# Mutating a minibinder against a Bacillaceae DNA-packaging protein

A tyrosine on a helix of the target, a DNA-packaging protein from Bacillaceae, offered the binder both an aromatic ring and a hydrogen-bonding hydroxyl. Nothing here was measured: all structures and binding effects were computational predictions.

Target sequence: MLDLDRIKGHLRIPHNLEDTEIQDYLDFAKQDVIEAVFDSQDPNLDMPKLEEDKLYQRAVIMLTTYYYENRMAISEVSQHESPFSVTHAIQTLRAHRDRYLCD

Starting binder sequence: SPEVERLIRASGGDPRLAMLLRVLNRAGDPELPRAVDEVLAYADRGASPKEVRAEAMAKVIEILLERNS

Predicted starting complex, target first:
């Protein structure tokens, strides 16, 4: 029921150029909602029943929308940390390295 | 927000959660500070990064549903 075509309709995307990426975000959103609601993988989870639940679908649609609209920010976080943050941490450790040496 | 960044680290640095938290923080969402504090308290009690991520995501989803976007 909640599939790529329905998401593209919600986002008003008339082309197929991003279908793989949008499908990935949909799959991520489903996983993220399931993991948030069911603190562990419950073997009694009725997936067909959950997938037809309107509140579930609404949550998944909203997460997918956020992932798609902010996809550049997601990519930036996952690819690298801030160079200034990493450089500062290394310089701080080097300035105080004698604290970490045994003798 | 130092609390938001601390939560991102405590949850394992998940890029999707990081983006959601930063977007809500930039928007000034009135529910976010309490949600962050509650999840950080959970983390401080020894919750694993995976458990912290799940709890943080639950709080975020609740906020997003309340906004009715």
């Amino acid at each position: 029921m909640l599939d790529l075509d329905r998401i593209k309709g919600h986002l008003r995307i008339p082309h197929n150029l991003e279908d793989t990426e949008i499908q990935d975000y949909l799959d991520f959103a489903k996983q993220d909602v399931i993991e948030a609601v069911f603190d562990s993988q419950d073997p009694n989870l009725d997936m067909p029943k959950l997938e037809e639940d309107k509140l579930y679908q609404r949550a998944v649609i909203m997460l997918t929308t956020y992932y798609y609209e902010n996809r550049m920010a997601i990519s930036e976080v996952s690819q690298h940390e801030s160079p200034f943050s990493v450089t500062h941490a290394i310089q701080t450790l080097r300035a105080h390295r004698d604290r970490y040496l045994c003798d | 927000s130092p609390e938001v960044e601390r939560l991102i680290r405590a949850s394992g640095g998940d890029p999707r959660l990081a983006m959601l938290l930063r977007v809500l923080n930039r928007a000034g969402d009135p529910e976010l500070p309490r949600a962050v504090d509650e999840v950080l308290a959970y983390a401080d009690r020894g919750a694993s990064p995976k458990e912290v991520r799940a709890e943080a995501m639950a709080k975020v989803i609740e906020i997003l549903l309340e906004r009715n976007s």

That tyrosine, target Tyr66, met the second and fourth helices of the 69-residue binder. Nonpolar target residues such as Leu63 lay nearby, with acidic Asp32 and Glu35 on an adjoining helix. Each variant was built on and compared with the template, the best design up to that point.

## A54L

Binder Ala54 only grazed target Glu35 and Ala36. With leucine there, predicted affinity fell sharply. No reliable binding arrangement emerged, perhaps because the larger side chain had too little room.

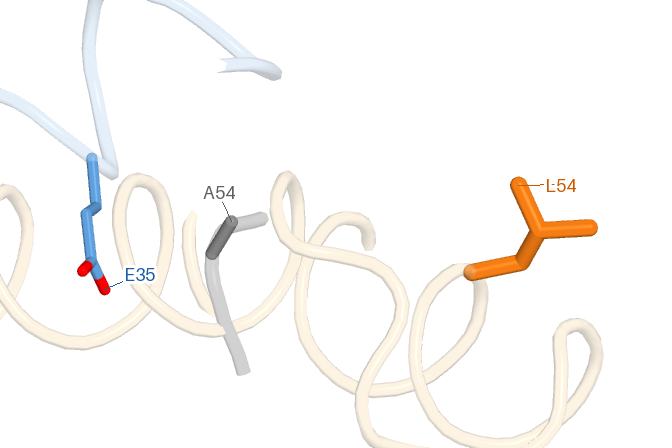
A54L overlaid on the template's pose near target Glu35, with the old side chain gray, the new one orange and target residues blue. These views use one predicted model apiece and draw its polar contacts as dashes; the description keeps to bonds found in a majority of the models.

## A58V

Binder Ala58 rested against target Ala36. Valine left predicted affinity essentially unchanged, and the template stayed. The contact persisted and binder Met57 reached target Leu63, so the extra bulk seemed merely tolerated.

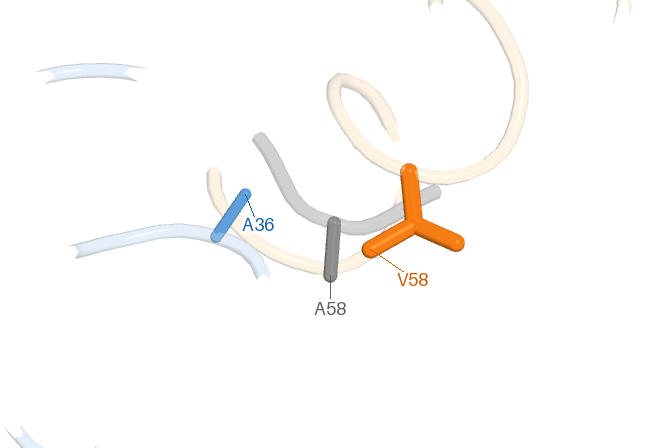
A58V beside target Ala36.

## M57K

Binder Met57 lay across target Asp32 and Ala36. Predicted affinity was lower with lysine. It formed salt bridges to target Asp32 and Glu35 but left Ala36, and the binder shifted. Binder Arg53 lost its bridge to target Asp32, while binder Asp14 approached that like charge. These costs probably outweighed the new pairings.

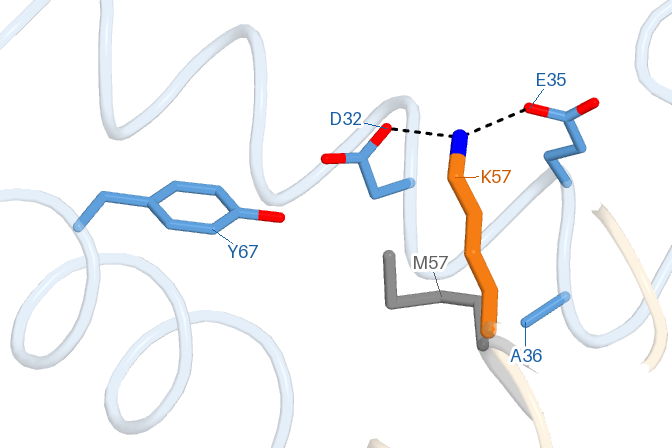
M57K with target Asp32, Glu35, Ala36 and Tyr67.

## L64M

Binder Leu64 touched target Tyr66. On its replacement with methionine, predicted affinity fell. The new side chain reached target Met62 and Leu63 as well as Tyr66, so the contacts did not explain the loss.

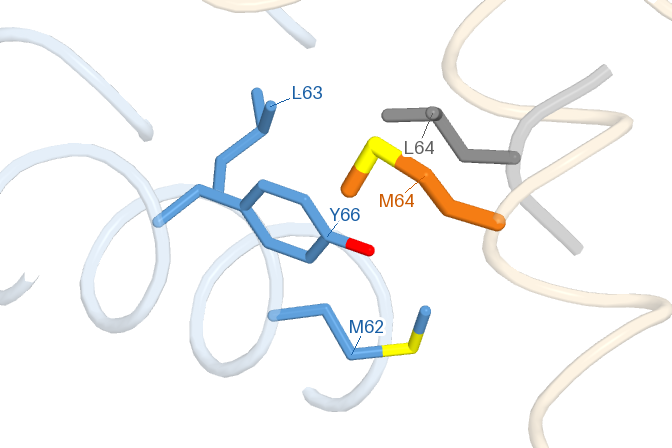
L64M with target Met62, Leu63 and Tyr66.

## V23K and A47G

Binder Val23 leaned on target Tyr66, while binder Ala47, in a loop, had no lasting target contact. Together the mutations gave much lower predicted affinity. The complex could not be modelled with confidence, and this variant could not separate their effects.

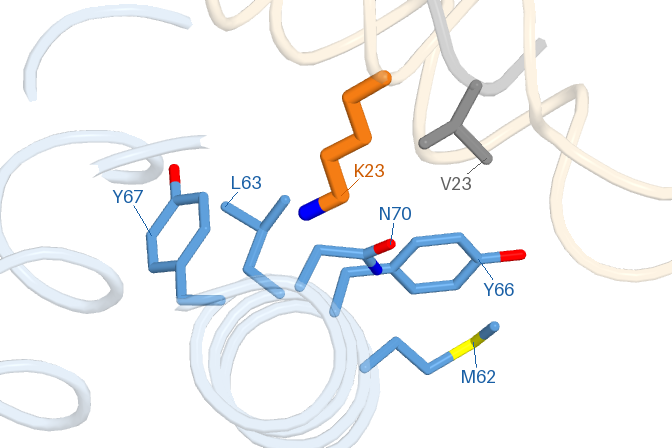
V23K overlaid on the template's pose near target Tyr66, Tyr67 and Asn70.

## E3K and V23K

Here the mutation of binder Val23, next to target Tyr66, was paired with one at Glu3, off the interface in the binder's first helix. Predicted affinity rose, and this became the template.

Binder Lys3 made no consistent contact, but Lys23 lay along target Tyr66 and hydrogen-bonded to Asn70. Lysine's long hydrocarbon stem and polar tip plausibly suited that pair, although credit could not be divided between the mutations. Binder Leu64 and Leu65 also gained target Met62, while binder Leu20 left target Leu63. The previous variant's loss now seemed to reflect A47G or the absence of E3K.

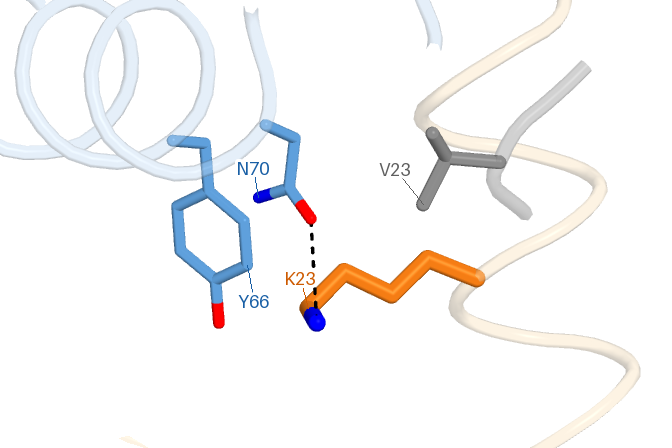
V23K beside target Tyr66 and Asn70.

## P15N and A18F

In the binder's second helix, Pro15 touched target Val77 and Ser78, and Ala18 touched Val77. Predicted affinity was far lower for the double mutant. It had no dependable placement; losing proline's rigidity or adding a bulky ring could have been responsible.

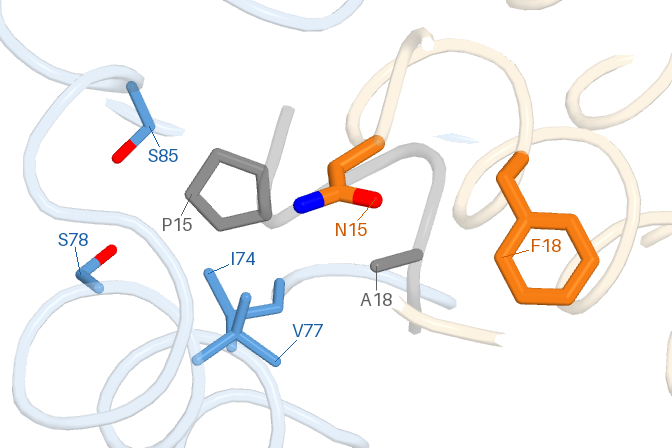
P15N and A18F overlaid on the template's pose near target Ile74, Val77 and Ser78.

## P15Y

Tyrosine alone replaced binder Pro15, the neighbor of target Val77 and Ser78. Predicted affinity fell steeply, and no trustworthy complex formed. Proline's compact ring may have both fitted this surface and steadied the start of the helix.

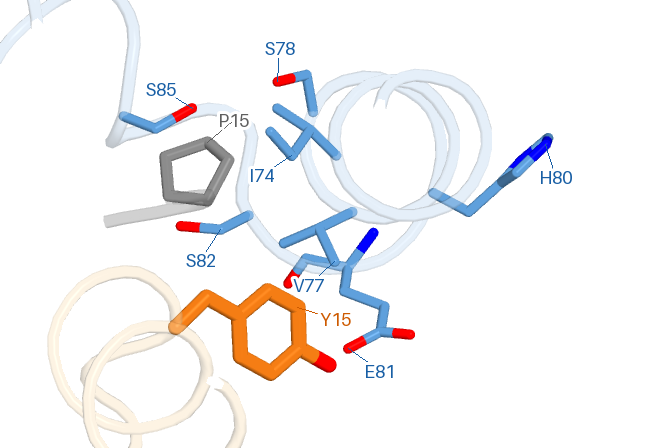
P15Y overlaid on the template's pose near target Val77, Ser78 and Glu81.

## K23N

Binder Lys23 contacted target Tyr66 and hydrogen-bonded to Asn70. Asparagine brought a large fall in predicted affinity, leaving the binder's position uncertain. Although it can hydrogen-bond, it probably lacked lysine's reach and nonpolar stem.

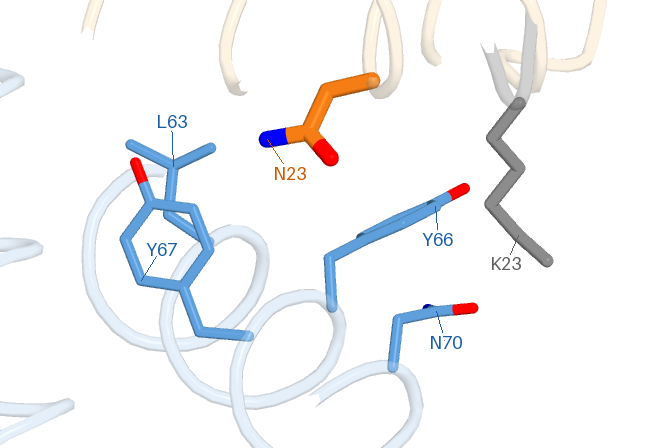
K23N overlaid on the template's pose near target Tyr66 and Asn70.

## R67L

Arg67, near the end of the binder's fourth helix, had no persistent target contact. Predicted affinity was higher with leucine, which joined E3K and V23K in the template. Binder Leu67 also stayed clear of the target, but its neighbor Asn68 gained a hydrogen bond to target Tyr66. The benefit was probably indirect, perhaps through a better-settled helix end.

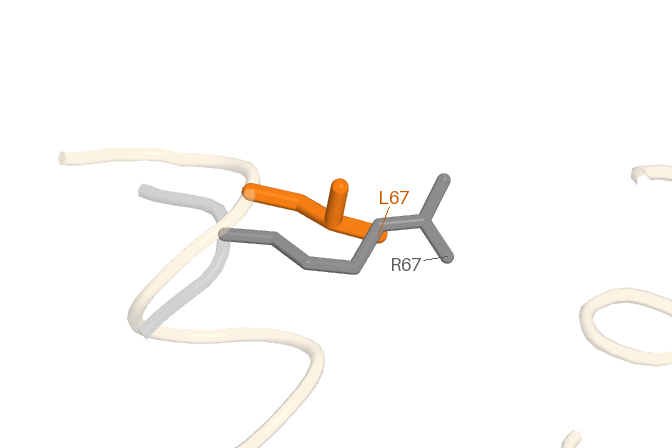
R67L, with no target residue close enough to be drawn.

## L32F and L64M

Leu32, in the binder's third helix, was off the interface, whereas binder Leu64 touched target Met62 and Tyr66. With both mutated, predicted affinity fell heavily. Binder Met64 and Leu20 gained target Leu63, binder Leu65 lost target Ala59, and binder Phe32 made no regular contact. L64M alone had cost less on an earlier template, so L32F may have added strain within the binder.

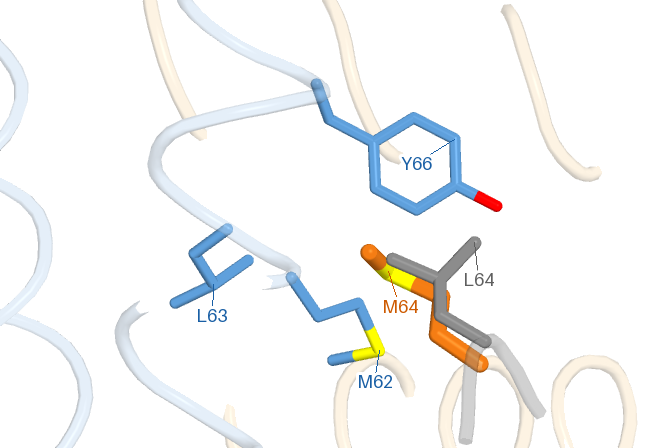
L64M with target Met62, Leu63 and Tyr66.

## A58V and I61D

Binder Ala58 lightly brushed target Ala36, and binder Ile61 nestled against target Val33 and Leu63. The pair of mutations left predicted affinity much lower, without a credible complex. Since A58V had been neutral earlier, the likelier cause was aspartate, whose charge is costly to bury among nonpolar residues.

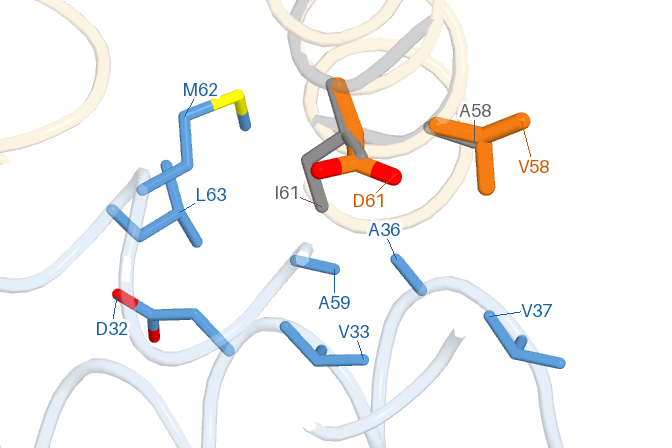
I61D and A58V overlaid on the template's pose near target Val33, Ala36 and Leu63.

## D14F and L65A

Binder Asp14 sat in a loop without stable target contacts, while binder Leu65 covered target Ala59 and Met62. Predicted affinity fell markedly. The binder could not be placed reliably; alanine would have covered less nonpolar surface, but phenylalanine might also have disturbed the loop.

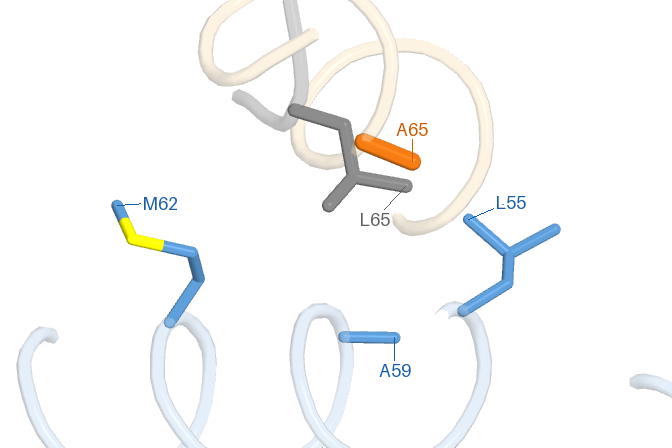
L65A with target Leu55, Ala59 and Met62.

## R16G

Binder Arg16 stretched past target Phe28, Tyr67 and Ile74 and formed a salt bridge with Asp32. Glycine gave far lower predicted affinity and no convincing arrangement. Removing the side chain sacrificed both packing and charge pairing, and may have loosened the helix.

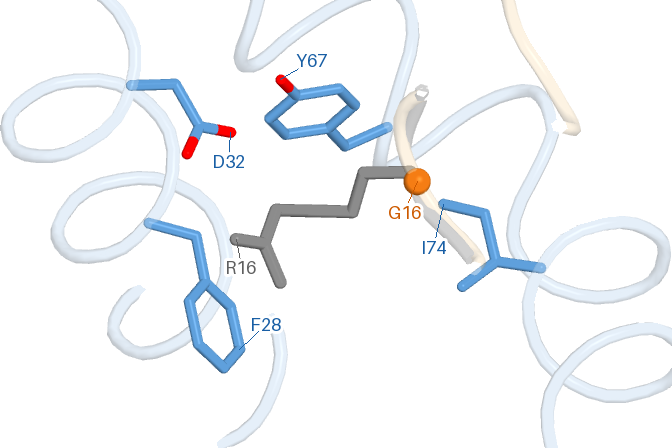
R16G overlaid on the template's pose near target Phe28, Asp32, Tyr67 and Ile74.

## D14E and M19L

Binder Asp14 had no sustained contact, whereas binder Met19 fitted among target Tyr67, Asn70 and Ile74. When both were replaced, predicted affinity fell a long way, and the modelled complex was unreliable. Branched leucine may have fitted less well than flexible methionine, though the loop mutation could equally have mattered.

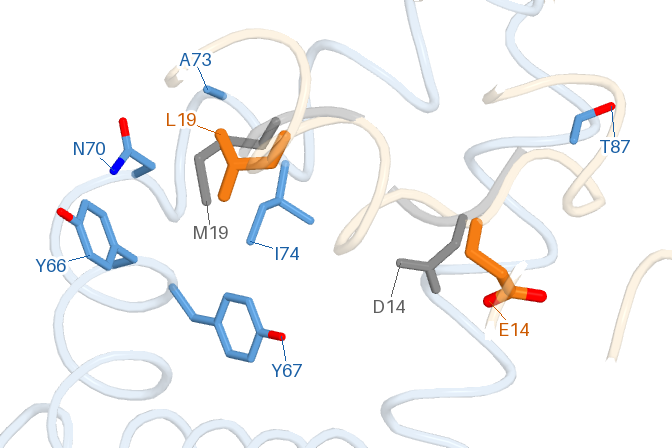
M19L and D14E with target residues including Tyr67, Asn70 and Ile74.

## K23V

Binder Lys23, which touched target Tyr66 and Asn70 in this template, was returned to valine. Predicted affinity was lower. Valine kept Tyr66 but missed Asn70, and binder Asn68 lost its hydrogen bond to target Tyr66, although binder Leu20 regained target Leu63. This single mutation isolated a benefit of lysine, probably its ability to span both residues.

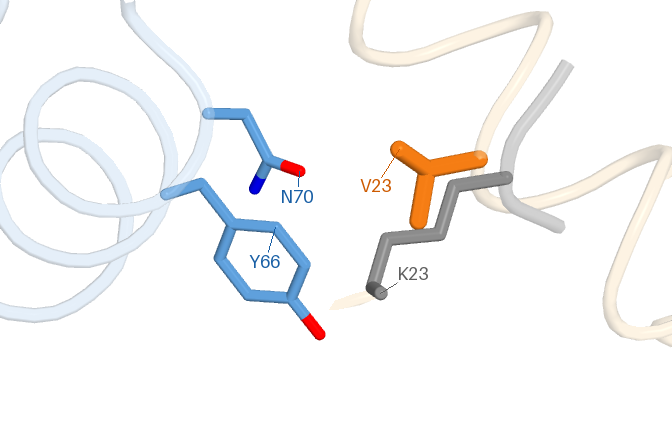
K23V beside target Tyr66 and Asn70.

## P15H and A54L

Binder Pro15 met target Val77 and Ser78, and binder Ala54 skimmed target Glu35 and Ala36. Mutating both produced a large fall in predicted affinity. No secure placement was found, consistent with earlier losses at each position, so histidine's own effect remained unknown.

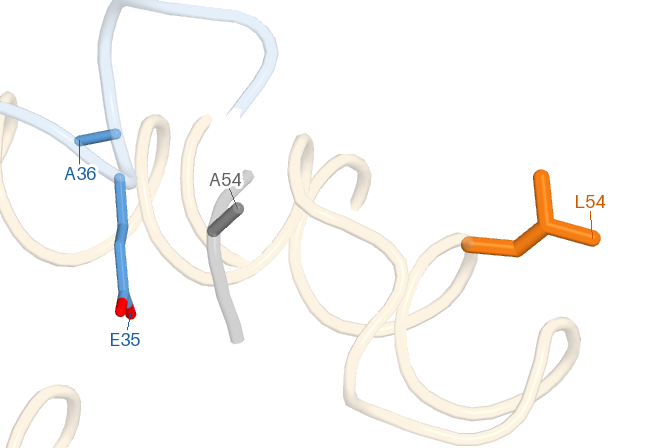
A54L overlaid on the template's pose near target Glu35 and Ala36.

## G13H

Gly13, in a binder loop, made only glancing contact with target Val77 and Glu81. With histidine, predicted affinity rose, and the mutation was kept. Its ring lay against target Glu81 and hydrogen-bonded to it, likely giving the binder an additional hold at the edge of the site.

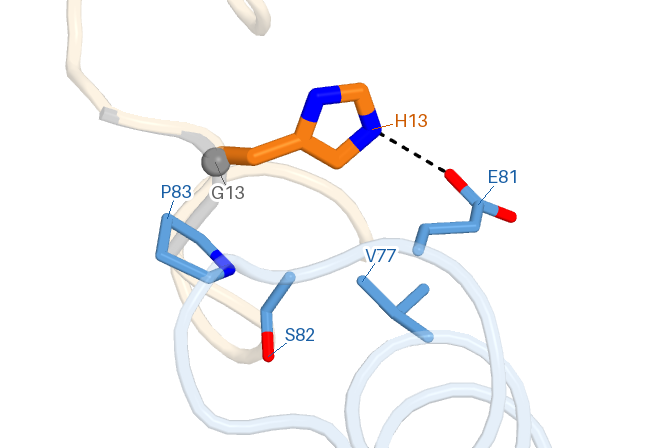
G13H with target Val77, Glu81, Ser82 and Pro83.

## The resulting design

The best design carried E3K, G13H, V23K and R67L. Its predicted affinity was far higher than the starting binder's, and its interface was modelled with confidence.

Final binder sequence: SPKVERLIRASGHDPRLAMLLRKLNRAGDPELPRAVDEVLAYADRGASPKEVRAEAMAKVIEILLELNS

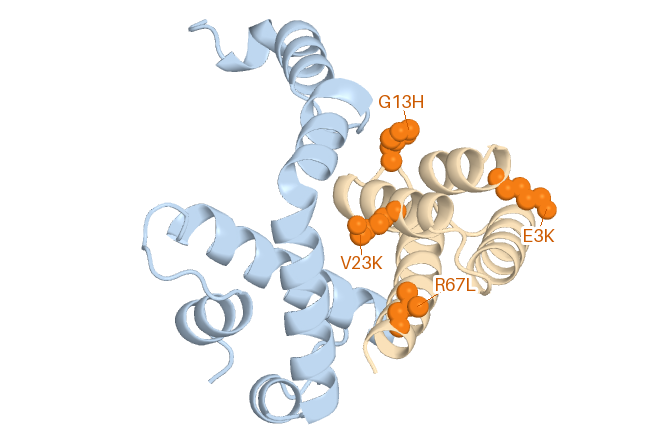
The final complex, with the target pale blue, the binder pale orange and side chains that differ from the start as orange spheres.

## What the target wanted from a binder

The predictions favored a nonpolar core. Binder Met19 and Leu20 lay against target Tyr67, while binder Met57, Ile61, Leu64 and Leu65 covered the patch formed by target Val33, Ala36, Ala59, Met62 and Leu63. Compact residues suited binder positions 15 (proline) and 54 (alanine), and position 58 accepted alanine or valine.

Around that core, the predictions favored polar groups with enough reach: binder Lys23 spanning target Tyr66 and Asn70, binder Arg16 pairing with target Asp32, and binder His13 meeting target Glu81. In the final model, binder Arg22 and Arg53 also formed salt bridges with target Glu81 and Glu35, respectively. Binder Asn68 hydrogen-bonded to target Tyr66, an interaction that appeared with leucine at binder position 67.

The predictions argued against bulk at binder positions 15 and 54, short side chains at 16 and 23, lysine at 57 and methionine at 64. Charge at 61 and a smaller residue at 65 also looked unfavorable, although each was tried only alongside another mutation.